Editing a minibinder against a bacterial cyclophilin-like domain

The target was a bacterial cyclophilin-like domain-containing protein.

Target sequence: MRTQRLLVAAFLTLPTGTAMADTPIEIRSEWGTVEASLGDNASARALSAMLPITIQMRDHMRQEKTGNLPKGLPDTKRQQDFSKGTLGLWGSDDFVIYYRGGRVPRPGIVILGSVSGDVSIFDRPGPVSVEIRSHSPAERPSDRGQERKTP

Starting minibinder: SIEELIEEVLEAYKESKGRGGKIKDKVPEDYDEEEVEILETYATAFENNIGSAEEAKQFFEDLKEALKDQPELVEKILRAFAEVLKEQ

The two are predicted to dock like this:
Amino acid sequence: MRTQRLLVAAFLTLPTGTAMADTPIEIRSEWGTVEASLGDNASARALSAMLPITIQMRDHMRQEKTGNLPKGLPDTKRQQDFSKGTLGLWGSDDFVIYYRGGRVPRPGIVILGSVSGDVSIFDRPGPVSVEIRSHSPAERPSDRGQERKTP
Amino acid sequence: SIEELIEEVLEAYKESKGRGGKIKDKVPEDYDEEEVEILETYATAFENNIGSAEEAKQFFEDLKEALKDQPELVEKILRAFAEVLKEQ
């Protein structure tokens, strides 16, 4: 008679890590704070590594806010089309918040990430100072008992 | 001068009440392919996004700053806008 050992050990199957490790960020200004994320490419990782930063942005073509980063980012794949909410890199150091969709000339923009919150707070004329900061998803405020628009 | 061209374009914009022909339909034949793409980018943005003289002024100042390393291209684009807006 074989002894059946019923192992009651709960198998904690850890989910396989995904290559889609987006970095949550906040973009703060006098017009409000929007939630966004940076993608997983060399340019986006370099931007993430320099946060927090404050940059002066100006309106461009009534479709975007653009401002220079403290230093240029490494290059990566570019594209010419973009949608509302895209975070882009023009050249090596022009950070762009696209509040309307469109197309840029060659060589295009790096897609750094996207806005998940209300990007239309930037759909207004004039310059704005923005602070860009990382937001750790592992430290979401839900454990602090405070309901916020930005986790 | 670029500043004089911007004032000319703004006068044409105000006189046309912001309505001109399609700027992208008036691409000068002496533009190379890259210049055409840049003109079409600004023309499309202008047609889609600009609805006041104040916005137009800022648009052309932004264009000047963005293309400051290519002042001859800035002049070519501003002349194309002025011509189209005057045809109203």
């Amino acid at each position: 008679m074989r002894t059946q050992r019923l192992l009651v050990a709960a198998f904690l199957t850890l989910p396989t890590g995904t290559a889609m490790a987006d970095t949550p960020i906040e973009i703060r200004s006098e017009w409000g704070t929007v939630e966004a994320s940076l993608g997983d490419n060399a340019s986006a990782r370099a931007l993430s590594a320099m946060l927090p930063i404050t940059i002066q942005m100006r309106d461009h073509m009534r479709q975007e806010k653009t401002g220079n980063l403290p230093k240029g980012l490494p290059d990566t794949k570019r594209q010419q089309d973009f949608s509302k909410g895209t975070l882009g890199l023009w050249g090596s150091d022009d950070f762009v918040i696209y509040y309307r969709g469109g197309r840029v000339p060659r060589p295009g923009i790096v897609i750094l990430g996207s806005v998940s919150g209300d990007v239309s707070i930037f759909d207004r004329p004039g310059p704005v100072s923005v602070e860009i900061r990382s937001h750790s998803p592992a430290e979401r405020p839900s454990d602090r008992g405070q309901e916020r628009k930005t986790p | 001068s670029i500043e004089e061209l911007i004032e000319e374009v703004l006068e044409a914009y105000k006189e046309s009440k912001g309505r001109g022909g399609k700027i992208k339909d008036k691409v000068p034949e002496d533009y190379d392919e890259e210049e055409v793409e840049i003109l079409e980018t600004y023309a499309t943005a202008f047609e889609n996004n600009i609805g006041s003289a104040e916005e137009a002024k800022q648009f052309f100042e932004d264009l000047k700053e963005a293309l400051k390393d290519q002042p001859e291209l800035v002049e070519k684009i501003l002349r194309a806008f002025a011509e189209v807006l005057k045809e109203q």

All structures and binding outcomes here were computational predictions, and none was measured.

The first mutant was E37D, in the binder's second helix. E37 lay against the target's P105 and R106, forming a salt bridge with that arginine and a hydrogen bond to its backbone. The edit was expected to enhance affinity, and this mutant became the baseline, the best design so far. D37 kept the salt bridge, backbone bond and proline contact, and added a hydrogen bond to target Q80 and a salt bridge with target R103. The shorter acid probably placed its charge better between the arginines.

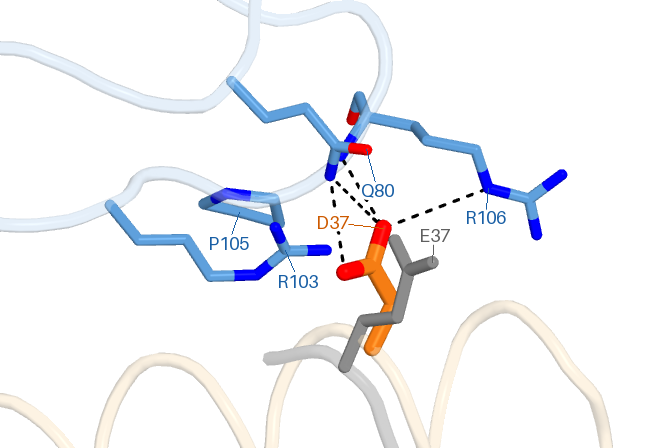
E37D beside target Q80, R103, P105 and R106, with the old side chain gray, the new one orange and target residues blue. The close-ups each come from a single predicted structure, whose polar contacts are dashed; the text follows the consensus of the predictions, so the two can differ.

Next came E33D+Y42F, on the same helix. E33 formed a salt bridge with target R106, and Y42 rested on target M61. The pair was expected to reduce affinity sharply and was dropped. No reliable bound structure emerged. Either the acid's shorter reach or the missing hydroxyl could have been responsible.

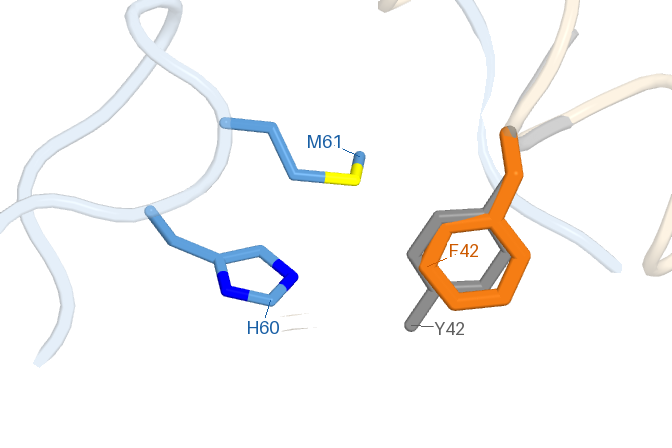
Y42F overlaid on the baseline pose, near target H60 and M61.

I50F changed a binder loop residue that leaned on target R62. A large reduction in affinity was expected, so isoleucine stayed. The mutant could not be placed with confidence; perhaps the rigid ring fitted poorly along the arginine.

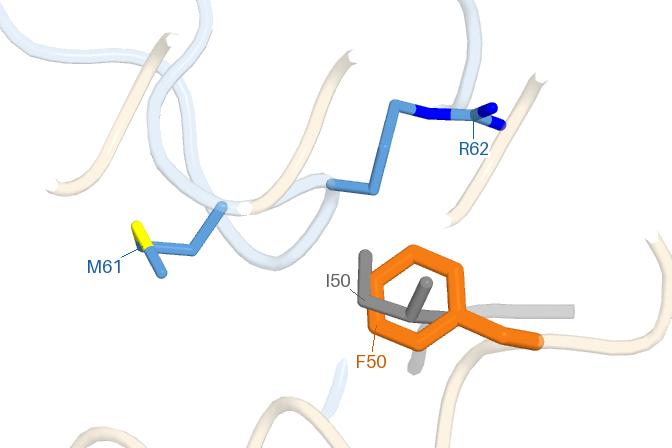
I50F with target M61 and R62.

Back in the second helix, T41V replaced a threonine touching target V104 and P105. This was expected to enhance affinity and was carried forward. V41 kept both neighbours and also reached target R103, although binder D37 lost its contact with target P105 and its salt bridge to R106. Exchanging a hydroxyl for a methyl likely suited this nonpolar patch.

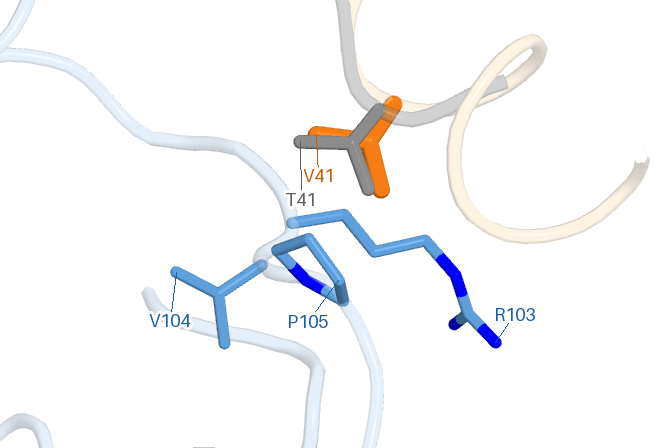
T41V with target R103, V104 and P105.

I50E put an acid in place of the loop isoleucine lying against target R62. It was expected to reduce affinity greatly and was set aside, with no dependable pose to inspect. An acid beside an arginine sounds attractive, but together with I50F, this suggested that the isoleucine's shape and packing mattered more.

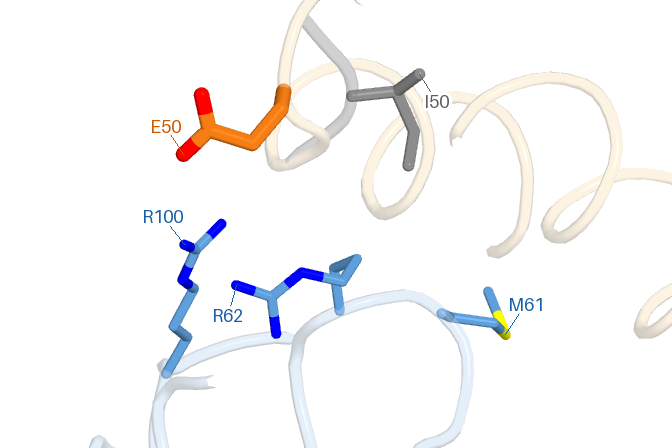
I50E overlaid on the baseline pose, near target M61, R62 and R100.

N49E altered the end of the second helix, where N49 touched target R62 and hydrogen-bonded to the target's Q63, R100 and M61 backbone. Expected affinity fell steeply, and the baseline stood. The new contacts were uncertain, but glutamate cannot donate hydrogen bonds as an amide does, and its extra length may have disturbed the network.

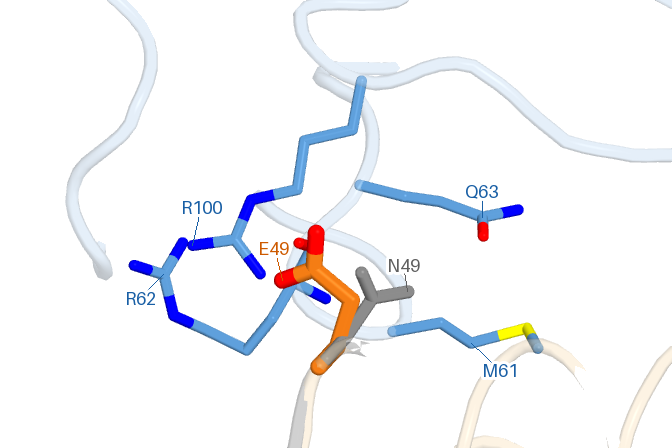
N49E overlaid on the baseline pose, among target M61, R62, Q63 and R100.

Y42R+N49E combined that same edit to the hydrogen-bonding asparagine with replacement of the tyrosine on target M61. This mutant, too, was expected to reduce affinity severely, and it gave no trustworthy complex. Since N49E had done similar damage alone, little could be learned about Y42R.

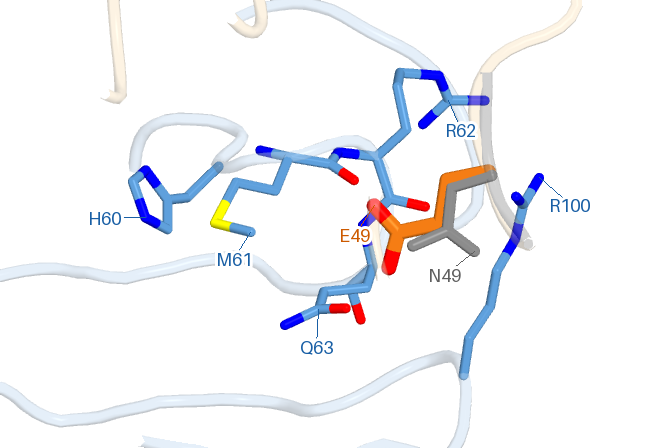
N49E from the double mutant, overlaid on the baseline pose near target H60, M61, R62, Q63 and R100.

V41R+A45K changed neighbouring turns of the second helix, where V41 met target R103, V104 and P105, and A45 met target M61. The edits were expected to reduce affinity by a wide margin, and neither was kept. The binding mode was unresolved. Long, positive side chains may have crowded an arginine-rich surface, though their effects could not be separated.

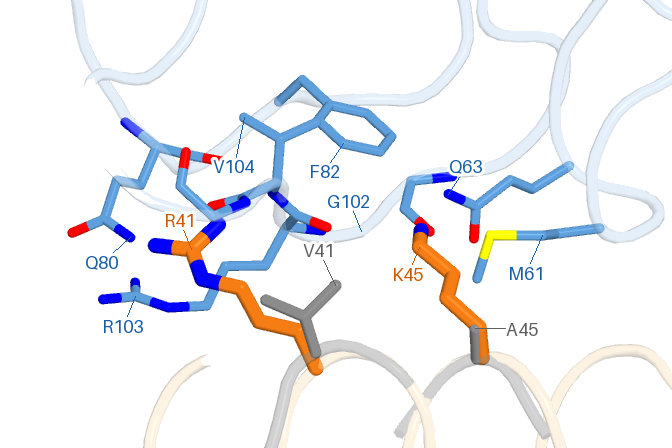
V41R+A45K overlaid on the baseline pose, with target residues including M61, Q63, R103, V104 and P105.

In the third helix, E55F replaced a glutamate that lay along target R62 and formed a salt bridge with it. The prediction was for much lower affinity, so E55 remained. No convincing pose was found, but losing the charge pair was a plausible cause.

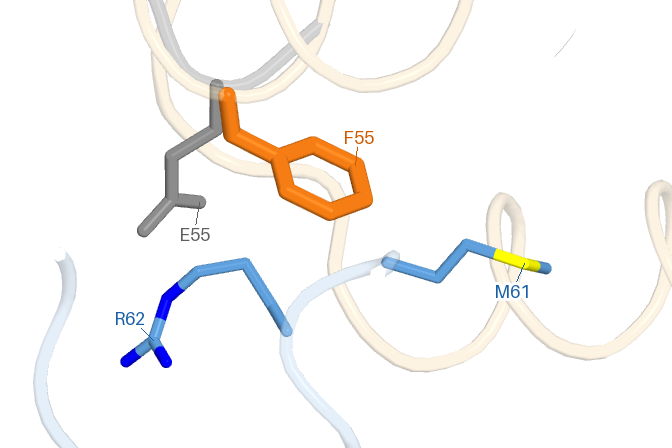
E55F overlaid on the baseline pose, near target M61 and R62.

E33R reversed the charge of the second-helix glutamate paired with target R106. It was expected to reduce affinity markedly and was discarded. Although the geometry was uncertain, an attraction had presumably become a repulsion.

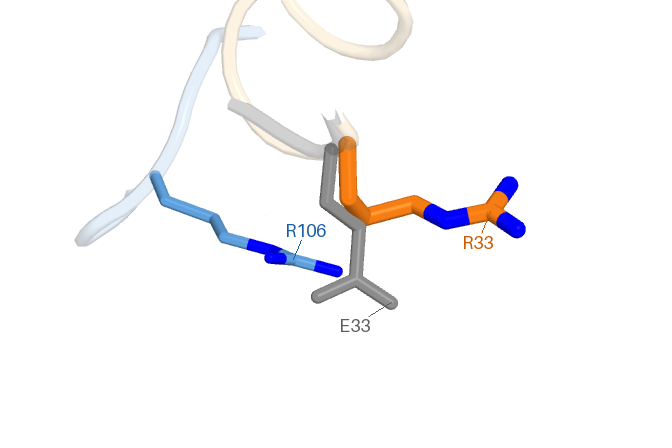
E33R overlaid on the baseline pose, beside target R106.

A45M+D62T spanned the second and third helices. Binder A45 sat against target M61, while binder D62 touched target H60 and hydrogen-bonded to the M61 backbone. Together the edits were expected to reduce affinity heavily, leaving the baseline unchanged. With no reliable pose, crowding by the new methionine and loss of the aspartate's bond both remained possible explanations.

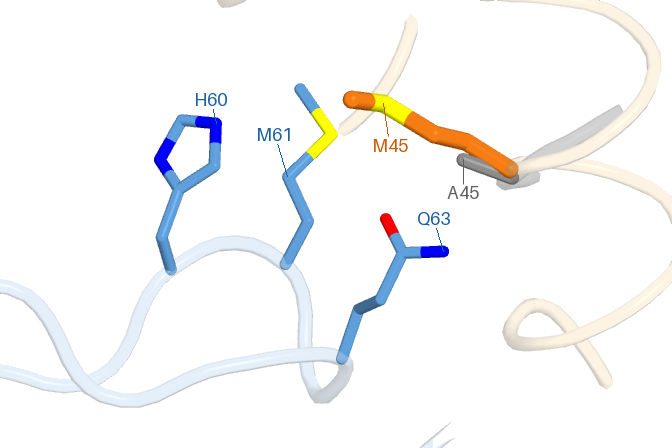
A45M with target H60, M61 and Q63.

A53P changed an alanine early in the third helix that had no consistent contact with the target. Affinity was expected to stay about the same, and the edit was not adopted. Proline made no lasting contact either, and was probably tolerated because it sat near the start of the helix.

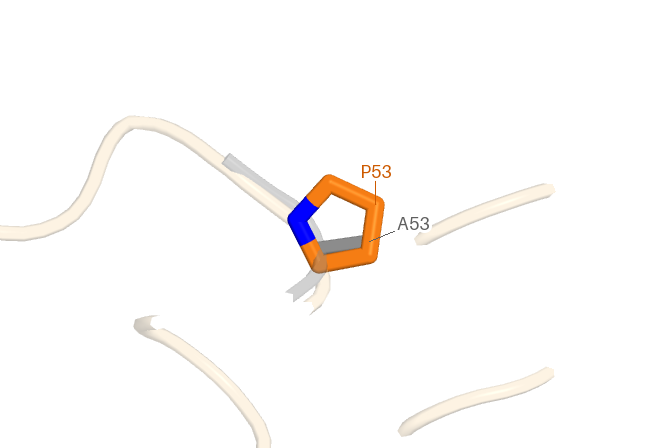
A53P, with no target residue close enough to be drawn.

N49Y returned to the asparagine bonded to the target's Q63, R100 and M61 backbone. It was expected to reduce affinity drastically, so N49 stayed. The mutant had no well-defined placement. As with glutamate, the likely lesson was that a larger side chain could not reproduce the compact amide's bonds.

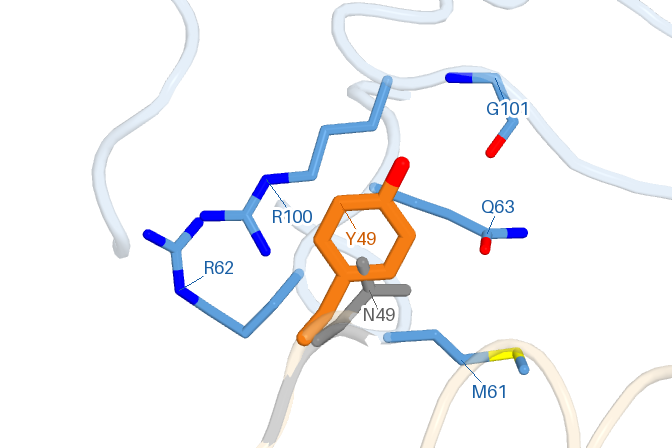
N49Y overlaid on the baseline pose, among target M61, R62, Q63, R100 and G101.

A45G removed the second-helix methyl group that rested on target M61. This was expected to reduce affinity, and alanine was retained. G45 only grazed the methionine. Lost packing, glycine's tendency to loosen a helix, or both could explain the result.

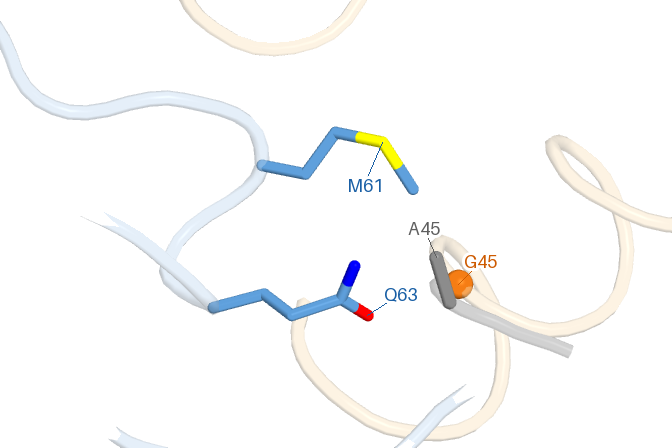
A45G with target M61 and Q63.

A66D replaced a third-helix alanine that scarcely reached target H60. The edit was expected to enhance affinity and joined the baseline. D66 both pressed against the histidine and hydrogen-bonded to it, so a longer side chain apparently made use of a surface that alanine had left open.

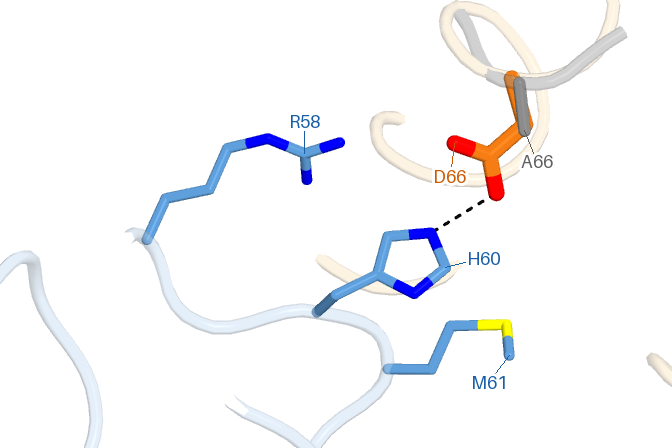
A66D with target R58, H60 and M61.

I38H+D66K changed the second-helix isoleucine on target P105, along with the new aspartate bonded to target H60. The pair was expected to enhance affinity, and both edits were kept. H38 still touched the proline, while K66 gave up the hydrogen bond and lay against target H60 and W90. Elsewhere, binder D62 and L63 gained packing against target M61, and binder N49 lost its bond to that residue's backbone. Broader packing may have outweighed the lost bonds, but neither edit could be credited alone.

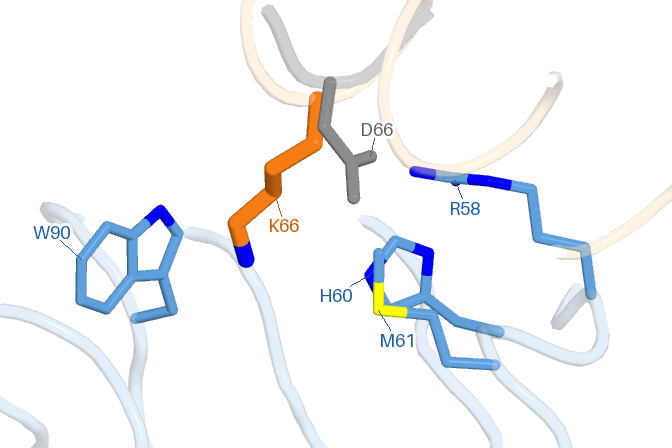
D66K with target R58, H60, M61 and W90.

That mutant was the best design overall. Relative to the start it carried E37D+I38H+T41V+A66K, had a confidently modelled interface, and was expected to enhance affinity greatly.

Final sequence: SIEELIEEVLEAYKESKGRGGKIKDKVPEDYDEEEVDHLEVYATAFENNIGSAEEAKQFFEDLKEKLKDQPELVEKILRAFAEVLKEQ

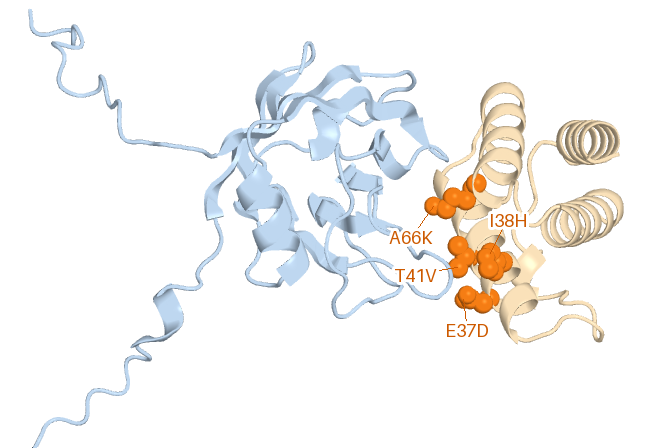
The whole final complex, with the target pale blue, the binder pale orange and side chains that differ from the start as orange spheres.

So what did this target want? Along the target's loop from R103 to R106, the predictions favored a short acid at binder position 37 and a small nonpolar valine at 41, with histidine accommodated at 38. Binder D37 ended with hydrogen bonds to target Q80 and the R106 backbone, so those outlasted its salt bridges. Glutamate was preferred over arginine at binder position 33, although its final link to target R106 was a backbone hydrogen bond.

Around target M61 and R62, the predictions favored keeping the binder's compact amide N49, branched I50, acidic E55 and small A45. Binder Y42, F59, D62 and L63 surrounded the methionine, though none was tested alone. At binder position 66, they favored a side chain long enough to reach target H60, with lysine also reaching W90. They argued against enlarging binder N49, putting a ring or an acid at 50, giving up the acids at 33 and 55, or placing glycine at 45. Bulky residues at 41 and 45 also looked unfavorable, although that evidence came only from paired edits.